The target is an unannotated protein from Actinomycetota, possibly a single domain of it: MPGWRPLFVTDDEGTAGTLGDVASLRLFARAREIAGTGAADVPGATVDEVVAEAVRRFGPDFAELLASCRIWLNGEAVSGSTAVTDKDEVAVLPPVSGGCR

The starting design is an 84-residue minibinder: DDIKFAIKVFKKARRFMKRNPAPPEMRRLFRRAQRLYNRAIRLFRLVEKNPGDKRLRKMLRKPIDKLLAILVIVIEWFMEHHHQ

Co-folded model of the target and the binder:
């Protein structure tokens, strides 16, 4: 059961996949390990859309991890409906788990 | 990049701690964050002086990851209990 679930992205037309800006995504700790990168440029008009595209890109292990992560926009906790531009930075912040490796 | 982001977040948390009362558990968490921040800054300075040292760059990753995880707890606690 995810604590953060991606919102449904309904661009079924694929119309303006380049309509919106490409947000900067920062990935830390386990999120970085699963994605294979600490940074990515991800399309989306809202935080939820950016997260949904990240899930599509990085796969189901990434989606599973998101249930325990906090998503911040520009260093602030935000709702999934918050608008995102190409000047914005979305950070995926996994919790401190008891398993420090 | 990651260190610049961590510095920004740390300064935000420090500002909350200075301006608002906090229970002992938040003060303890912030002290841990302060120690991790200091370590990350020291390592970053070494990385700047030794740009070819890949081991130093790798050593910087864990303090930053741990620091940010703690800072999220602190900042979100303040956002829920103190509105600025």
């Amino acid at each position: 059961m995810p604590g953060w679930r991606p919102l449904f992205v309904t661009d079924d037309e694929g119309t303006a996949g380049t309509l919106g800006d490409v947000a900067s995504l920062r990935l830390f700790a386990r999120a970085r390990e699963i994605a294979g990168t600490g940074a990515a440029d991800v399309p989306g008009a809202t935080v939820d859309e950016v997260v949904a595209e990240a899930v599509r890109r990085f796969g189901p292990d990434f989606a599973e991890l998101l249930a325990s992560c906090r998503i911040w926009l520009n260093g602030e906790a935000v709702s999934g409906s918050t608008a995102v531009t190409d000047k914005d930075e979305v950070a995926v912040l996994p919790p401190v788990s008891g398993g420090c490796r | 990049d990651d260190i610049k982001f961590a510095i920004k977040v740390f300064k935000k948390a420090r500002r909350f701690m200075k301006r608002n009362p906090a229970p002992p558990e938040m003060r303890r968490l912030f002290r841990r964050a302060q120690r991790l921040y200091n370590r990350a800054i020291r390592l970053f300075r070494l990385v700047e002086k030794n740009p070819g040292d890949k081991r130093l760059r790798k050593m910087l990753r864990k303090p930053i990851d741990k620091l940010l995880a703690i800072l999220v707890i602190v900042i979100e606690w303040f956002m829920e209990h103190h509105h600025q």

The target site combines hydrophobic strand residues (Phe28, Trp72, Leu93), loop residues such as Ala29 and Val96, and charged groups including Arg26, Arg32, Arg70 and Glu76. The binder faces it with helices 1 and 3. All structures and changes in binding here come from computation, not measurement. Each trial makes replacements in the parent sequence, the best design so far, and is compared with it.

## Trial 1

What does D2G+D65F, in helices 1 and 3, do?

Result: Predicted affinity falls sharply, and no reliable pose emerges. In the parent sequence, Asp2 and Asp65 form salt bridges with target Arg26 and Arg32, respectively. Removing these acids probably hurts, though their effects cannot be separated here.

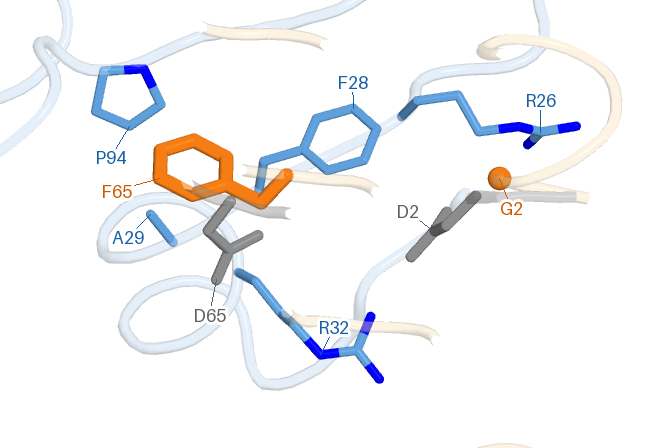
D2G+D65F near target Arg26, Phe28, Ala29 and Arg32, with old side chains gray, new ones orange and target residues blue. In every panel, a dashed line is a polar contact in that particular model; the text counts only contacts that most of the models share.

## Trial 2

How does D1S+F44H, at the N-terminus and in helix 2, fare?

Result: Predicted affinity rises, and both replacements are kept. Binder position 1 only grazes target Arg26 before and after, and position 44 makes no lasting contact, so the interface does not explain the gain.

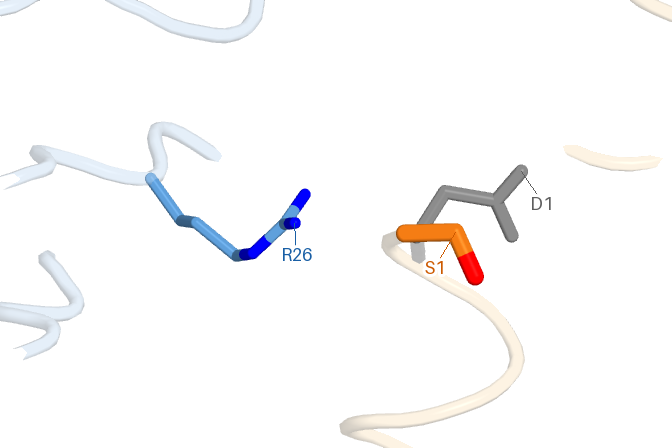
D1S beside target Arg26.

## Trial 3

What follows from V9F+K66R, in helices 1 and 3?

Result: Predicted affinity falls. Binder Val9 rests against target Trp72, while phenylalanine also reaches Gly75 and Leu93. Binder position 66 stays unengaged. The ring may be too bulky despite its added contacts.

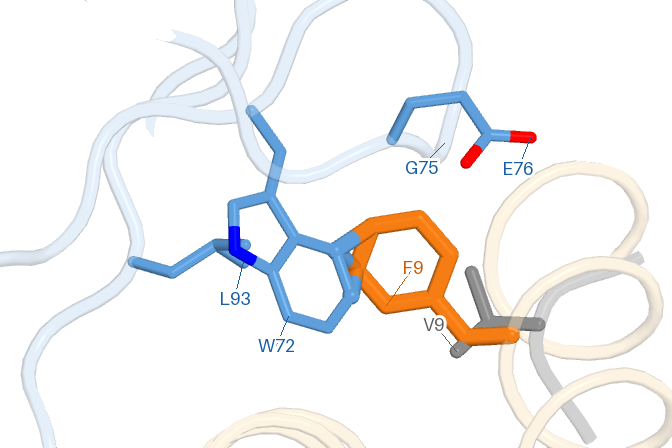
V9F with target Trp72, Gly75 and Leu93.

## Trial 4

What happens with V9A+V72I, in helices 1 and 3?

Result: The pair lowers predicted affinity. Binder Ala9 scarcely reaches target Trp72, although binder Phe5 now meets that ring. Binder Ile72 retains valine's contacts with target Arg70, Trp72 and Leu93. Thinner packing at position 9 is a plausible cause.

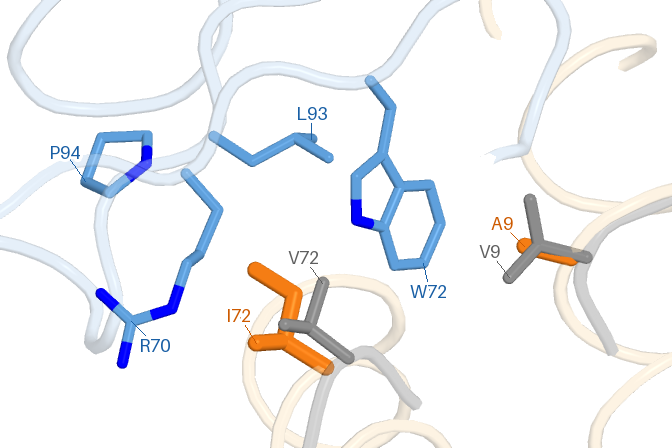
V9A+V72I around target Arg70, Trp72 and Leu93.

## Trial 5

How does D2Q+R61W, in helices 1 and 3, compare?

Result: Predicted affinity drops. Binder Gln2 trades the salt bridge to target Arg26 for hydrogen bonds to Arg32 and the backbone of Leu27 and Gly38. Binder Trp61 lies against target Arg32 without the original arginine's like charge. These gains may not offset losing the acid.

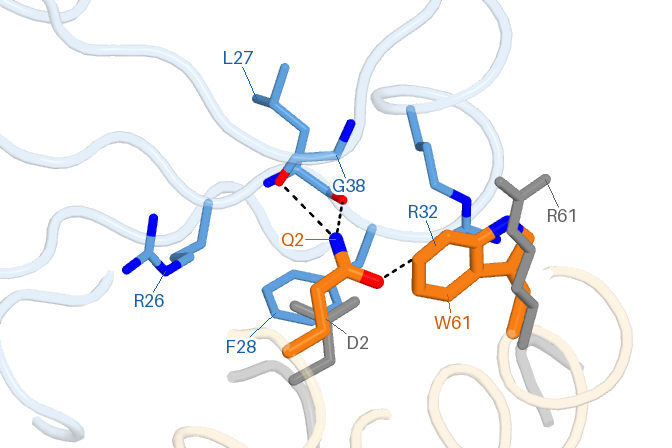
D2Q+R61W with target Arg26, Leu27, Arg32 and Gly38.

## Trial 6

What comes of S1A+E76A, at the N-terminus and in helix 3?

Result: Predicted affinity falls steeply, leaving the pose uncertain. Alanine cannot supply binder Glu76's salt bridge to target Arg70 or its hydrogen bond to Trp72. That probably matters more than losing the binder's peripheral Ser1.

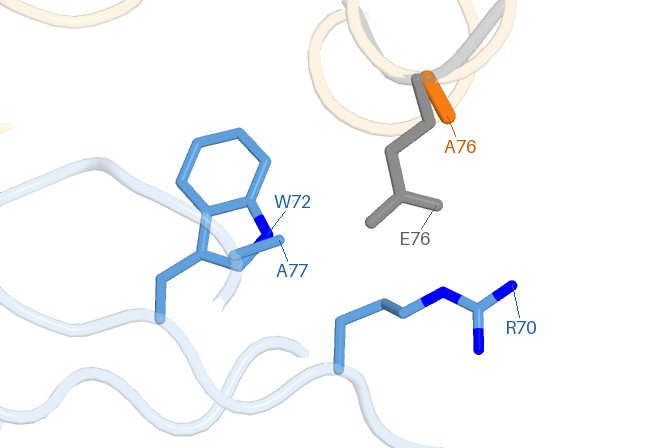
E76A laid onto the parent sequence's pose, near target Arg70 and Trp72.

## Trial 7

What does R61K+E76T, both in helix 3, do?

Result: There is a fall in predicted affinity. Binder Lys61 keeps a positive charge beside target Arg32, while the short, neutral Thr76 loses the bonds to target Arg70 and Trp72. Glutamate's reach and charge both seem useful.

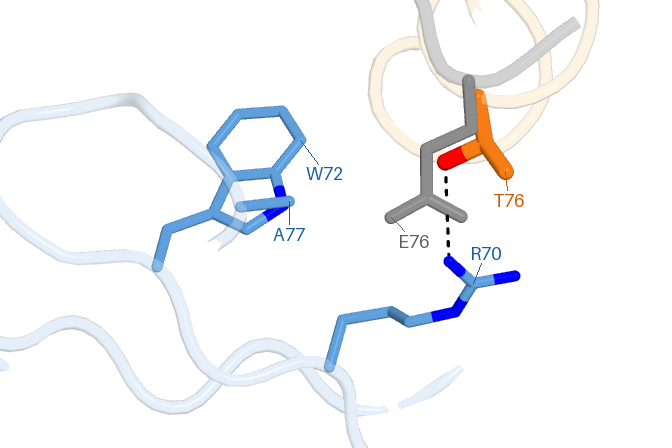
E76T facing target Arg70 and Trp72.

## Trial 8

How does K12Y+I75M, in helices 1 and 3, turn out?

Result: Predicted affinity falls far, and the binder shifts position. Binder residue 12 still skims target Gly75 and Glu76, and binder residue 75 still leans on target Trp72, so these contacts leave the loss unexplained.

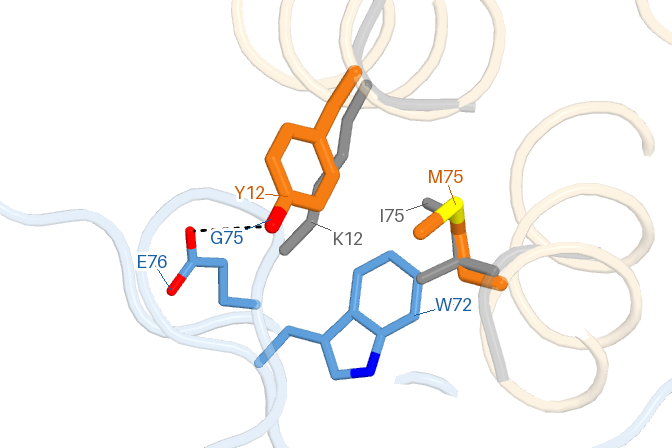
K12Y+I75M near target Trp72, Gly75 and Glu76, with the old binder laid onto the new pose.

## Trial 9

What is the effect of M26I, in helix 2?

Result: Predicted affinity holds about level, and the replacement is not kept. Neither side chain steadily touches the target. Binder Ala69 gains contact with target Pro95, without evident benefit.

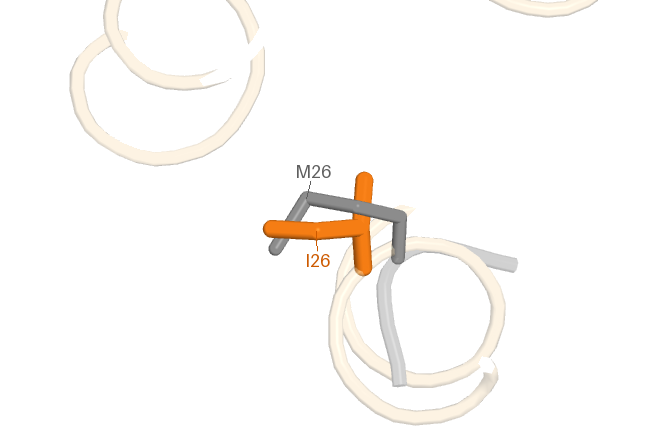
M26I, with no target residue close enough to draw.

## Trial 10

What happens with K8R+V72I, in helices 1 and 3?

Result: Predicted affinity falls. Binder Arg8 forms a salt bridge with target Glu89, which lysine hardly reached, but binder Ile72 loses contact with target Arg70. Both trials containing V72I lose ground, suggesting that valine fits better, though neither isolates it.

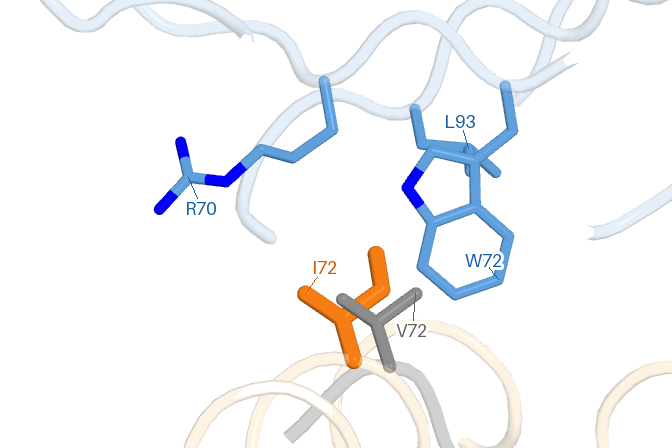
V72I among target Arg70, Trp72 and Leu93.

## Trial 11

How does D65N, in helix 3, fare?

Result: This replacement alone brings a large fall in predicted affinity. Binder Asn65 still touches target Ala29 but loses the hydrogen bond to its backbone and the salt bridge to Arg32, which now pairs with binder Asp2. Since asparagine is about the size of aspartate, the charged carboxylate appears to be what matters.

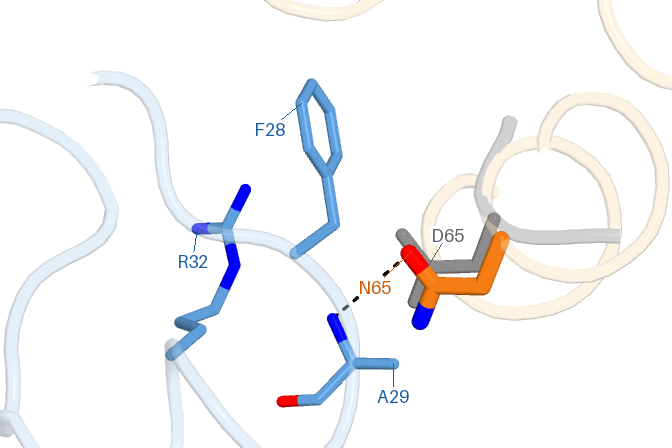
D65N beside target Phe28, Ala29 and Arg32.

## Trial 12

What follows from D65G+A69G, both in helix 3?

Result: Predicted affinity plunges, with no dependable pose. The binder gives up Asp65's bonds to target Ala29 and Arg32, along with the Ala69 methyl group that meets target Val96. The glycines may also loosen the helix.

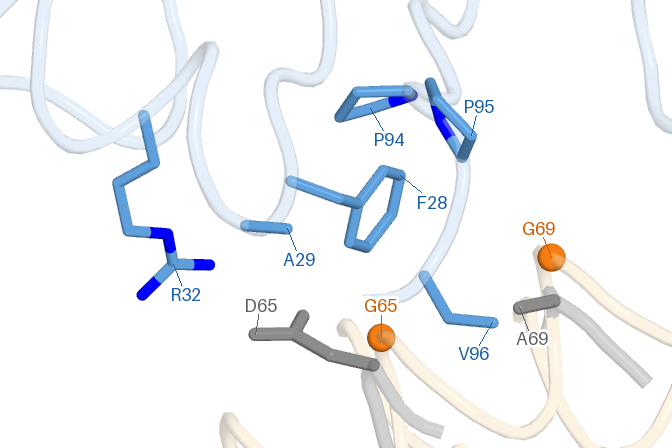
D65G+A69G near target Ala29, Arg32 and Val96.

## Trial 13

What does F5L+K11N, both in helix 1, do?

Result: Predicted affinity rises, making this the parent sequence. Binder Phe5 touched target Phe28, Gly75 and Ala91, whereas leucine keeps only Phe28. Binder position 11 has no stable contact either way. Elsewhere, binder Lys8 gains a hydrogen bond to the backbone of target Asn74, and binder Ile75 leaves target Trp72. The smaller leucine may let the helix settle better, but neither replacement is tested alone.

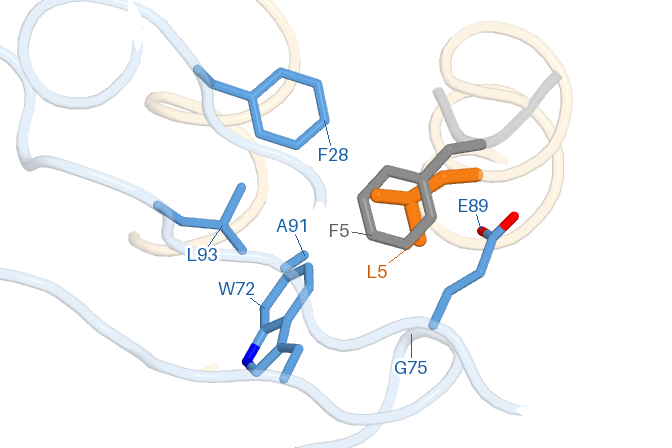
F5L with target Phe28, Gly75 and Ala91.

## Trial 14

How does K12E+E25D, in helices 1 and 2, compare?

Result: Predicted affinity falls heavily. In this parent sequence, Lys12 forms a salt bridge with target Glu76. Glutamate loses it and may be repelled. Binder position 25 stays off the interface, making the charge reversal the likelier cause.

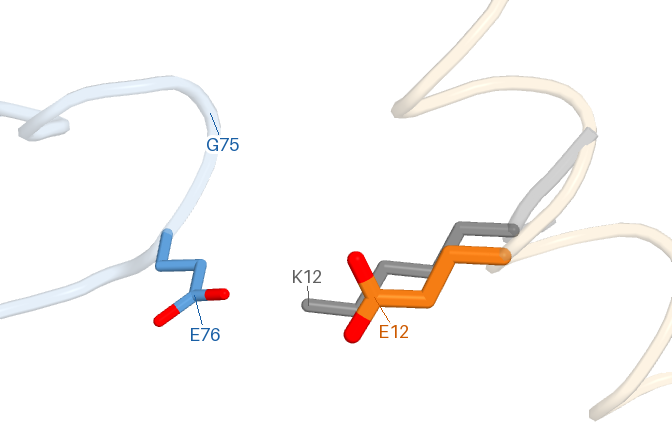
K12E near target Gly75 and Glu76.

## Trial 15

What comes of D2W, in helix 1?

Result: A steep fall in predicted affinity follows. Binder Trp2 still lies against target Phe28 but cannot form aspartate's salt bridge with Arg26. Lost charge, added bulk or both could be responsible.

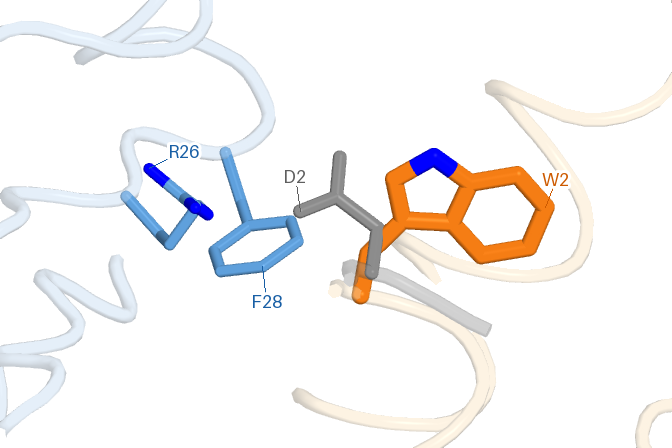
D2W beside target Arg26 and Phe28.

## Trial 16

What happens with L5F+L68K, in helices 1 and 3?

Result: Predicted affinity falls sharply, and the binder cannot be placed with confidence. Binder Leu5 and Leu68 both met target Phe28, with Leu68 also covering target Leu93. Earlier designs accommodated Phe5, so a charged lysine on this hydrophobic patch is the stronger suspect.

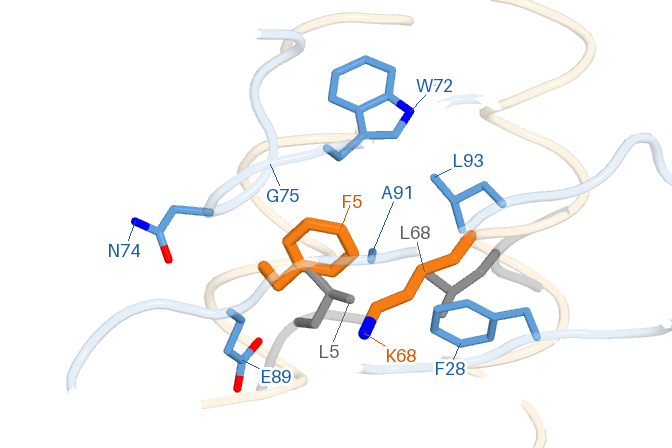
L5F+L68K around target Phe28, Trp72 and Leu93.

## Trial 17

What is the effect of R61E, in helix 3?

Result: Predicted affinity rises, and the replacement is kept. Binder Arg61 held a positive charge against target Arg32. Glutamate preserves the packing and adds a salt bridge, apparently turning repulsion into attraction.

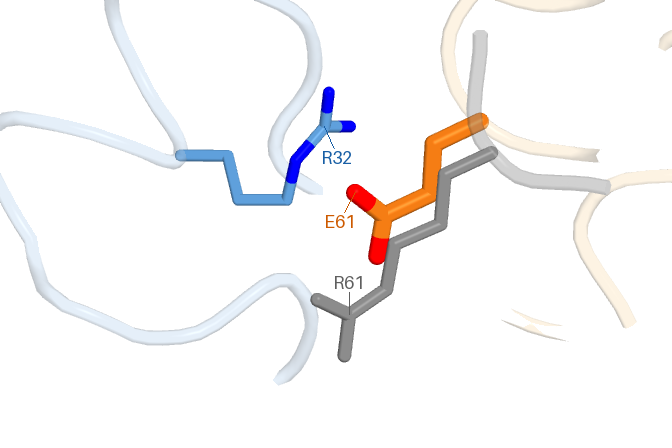
R61E beside target Arg32.

## What the target favors

The best design carries D1S+F5L+K11N+F44H+R61E, with a confidently modelled interface and predicted affinity far above the start: SDIKLAIKVFNKARRFMKRNPAPPEMRRLFRRAQRLYNRAIRLHRLVEKNPGDKRLRKMLEKPIDKLLAILVIVIEWFMEHHHQ

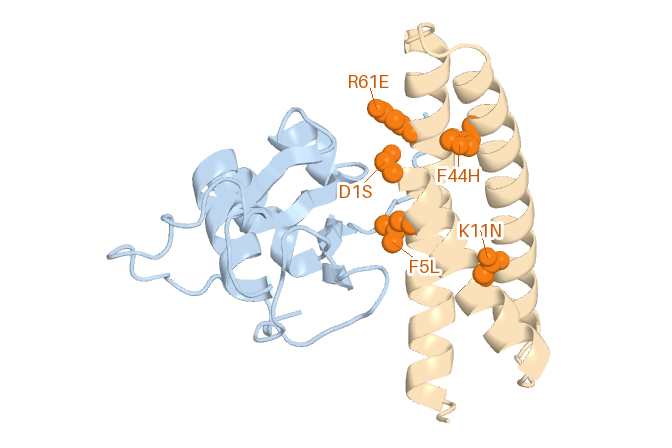
The final complex, with the target pale blue, the binder pale orange and side chains that differ from the start as orange spheres.

The predictions favor a hydrophobic center of modestly sized aliphatic side chains. Binder Leu5, Ile64 and Leu68 cover target Phe28, binder Val9 and Val72 meet target Trp72, and binder Leu68 and Val72 share target Leu93. Binder Ala69 rests on target Val96.

Around that center, they favor complementary charges: binder Glu61 and Asp65 for target Arg32, binder Glu76 for target Arg70, and binder Lys12 for target Glu76. Single replacements support the acids at 61 and 65 most directly. Binder Asp2 also appears preferred, although the final model retains only its packing against target Phe28, without the Arg26 salt bridge. Binder Lys8 adds a hydrogen bond to the backbone of target Asn74.

The predictions argue against neutralizing binder Asp65 or placing tryptophan at position 2. Paired replacements also suggest avoiding an acid at 12, lysine at 68, a short neutral residue at 76, and resizing the valines at 9 and 72.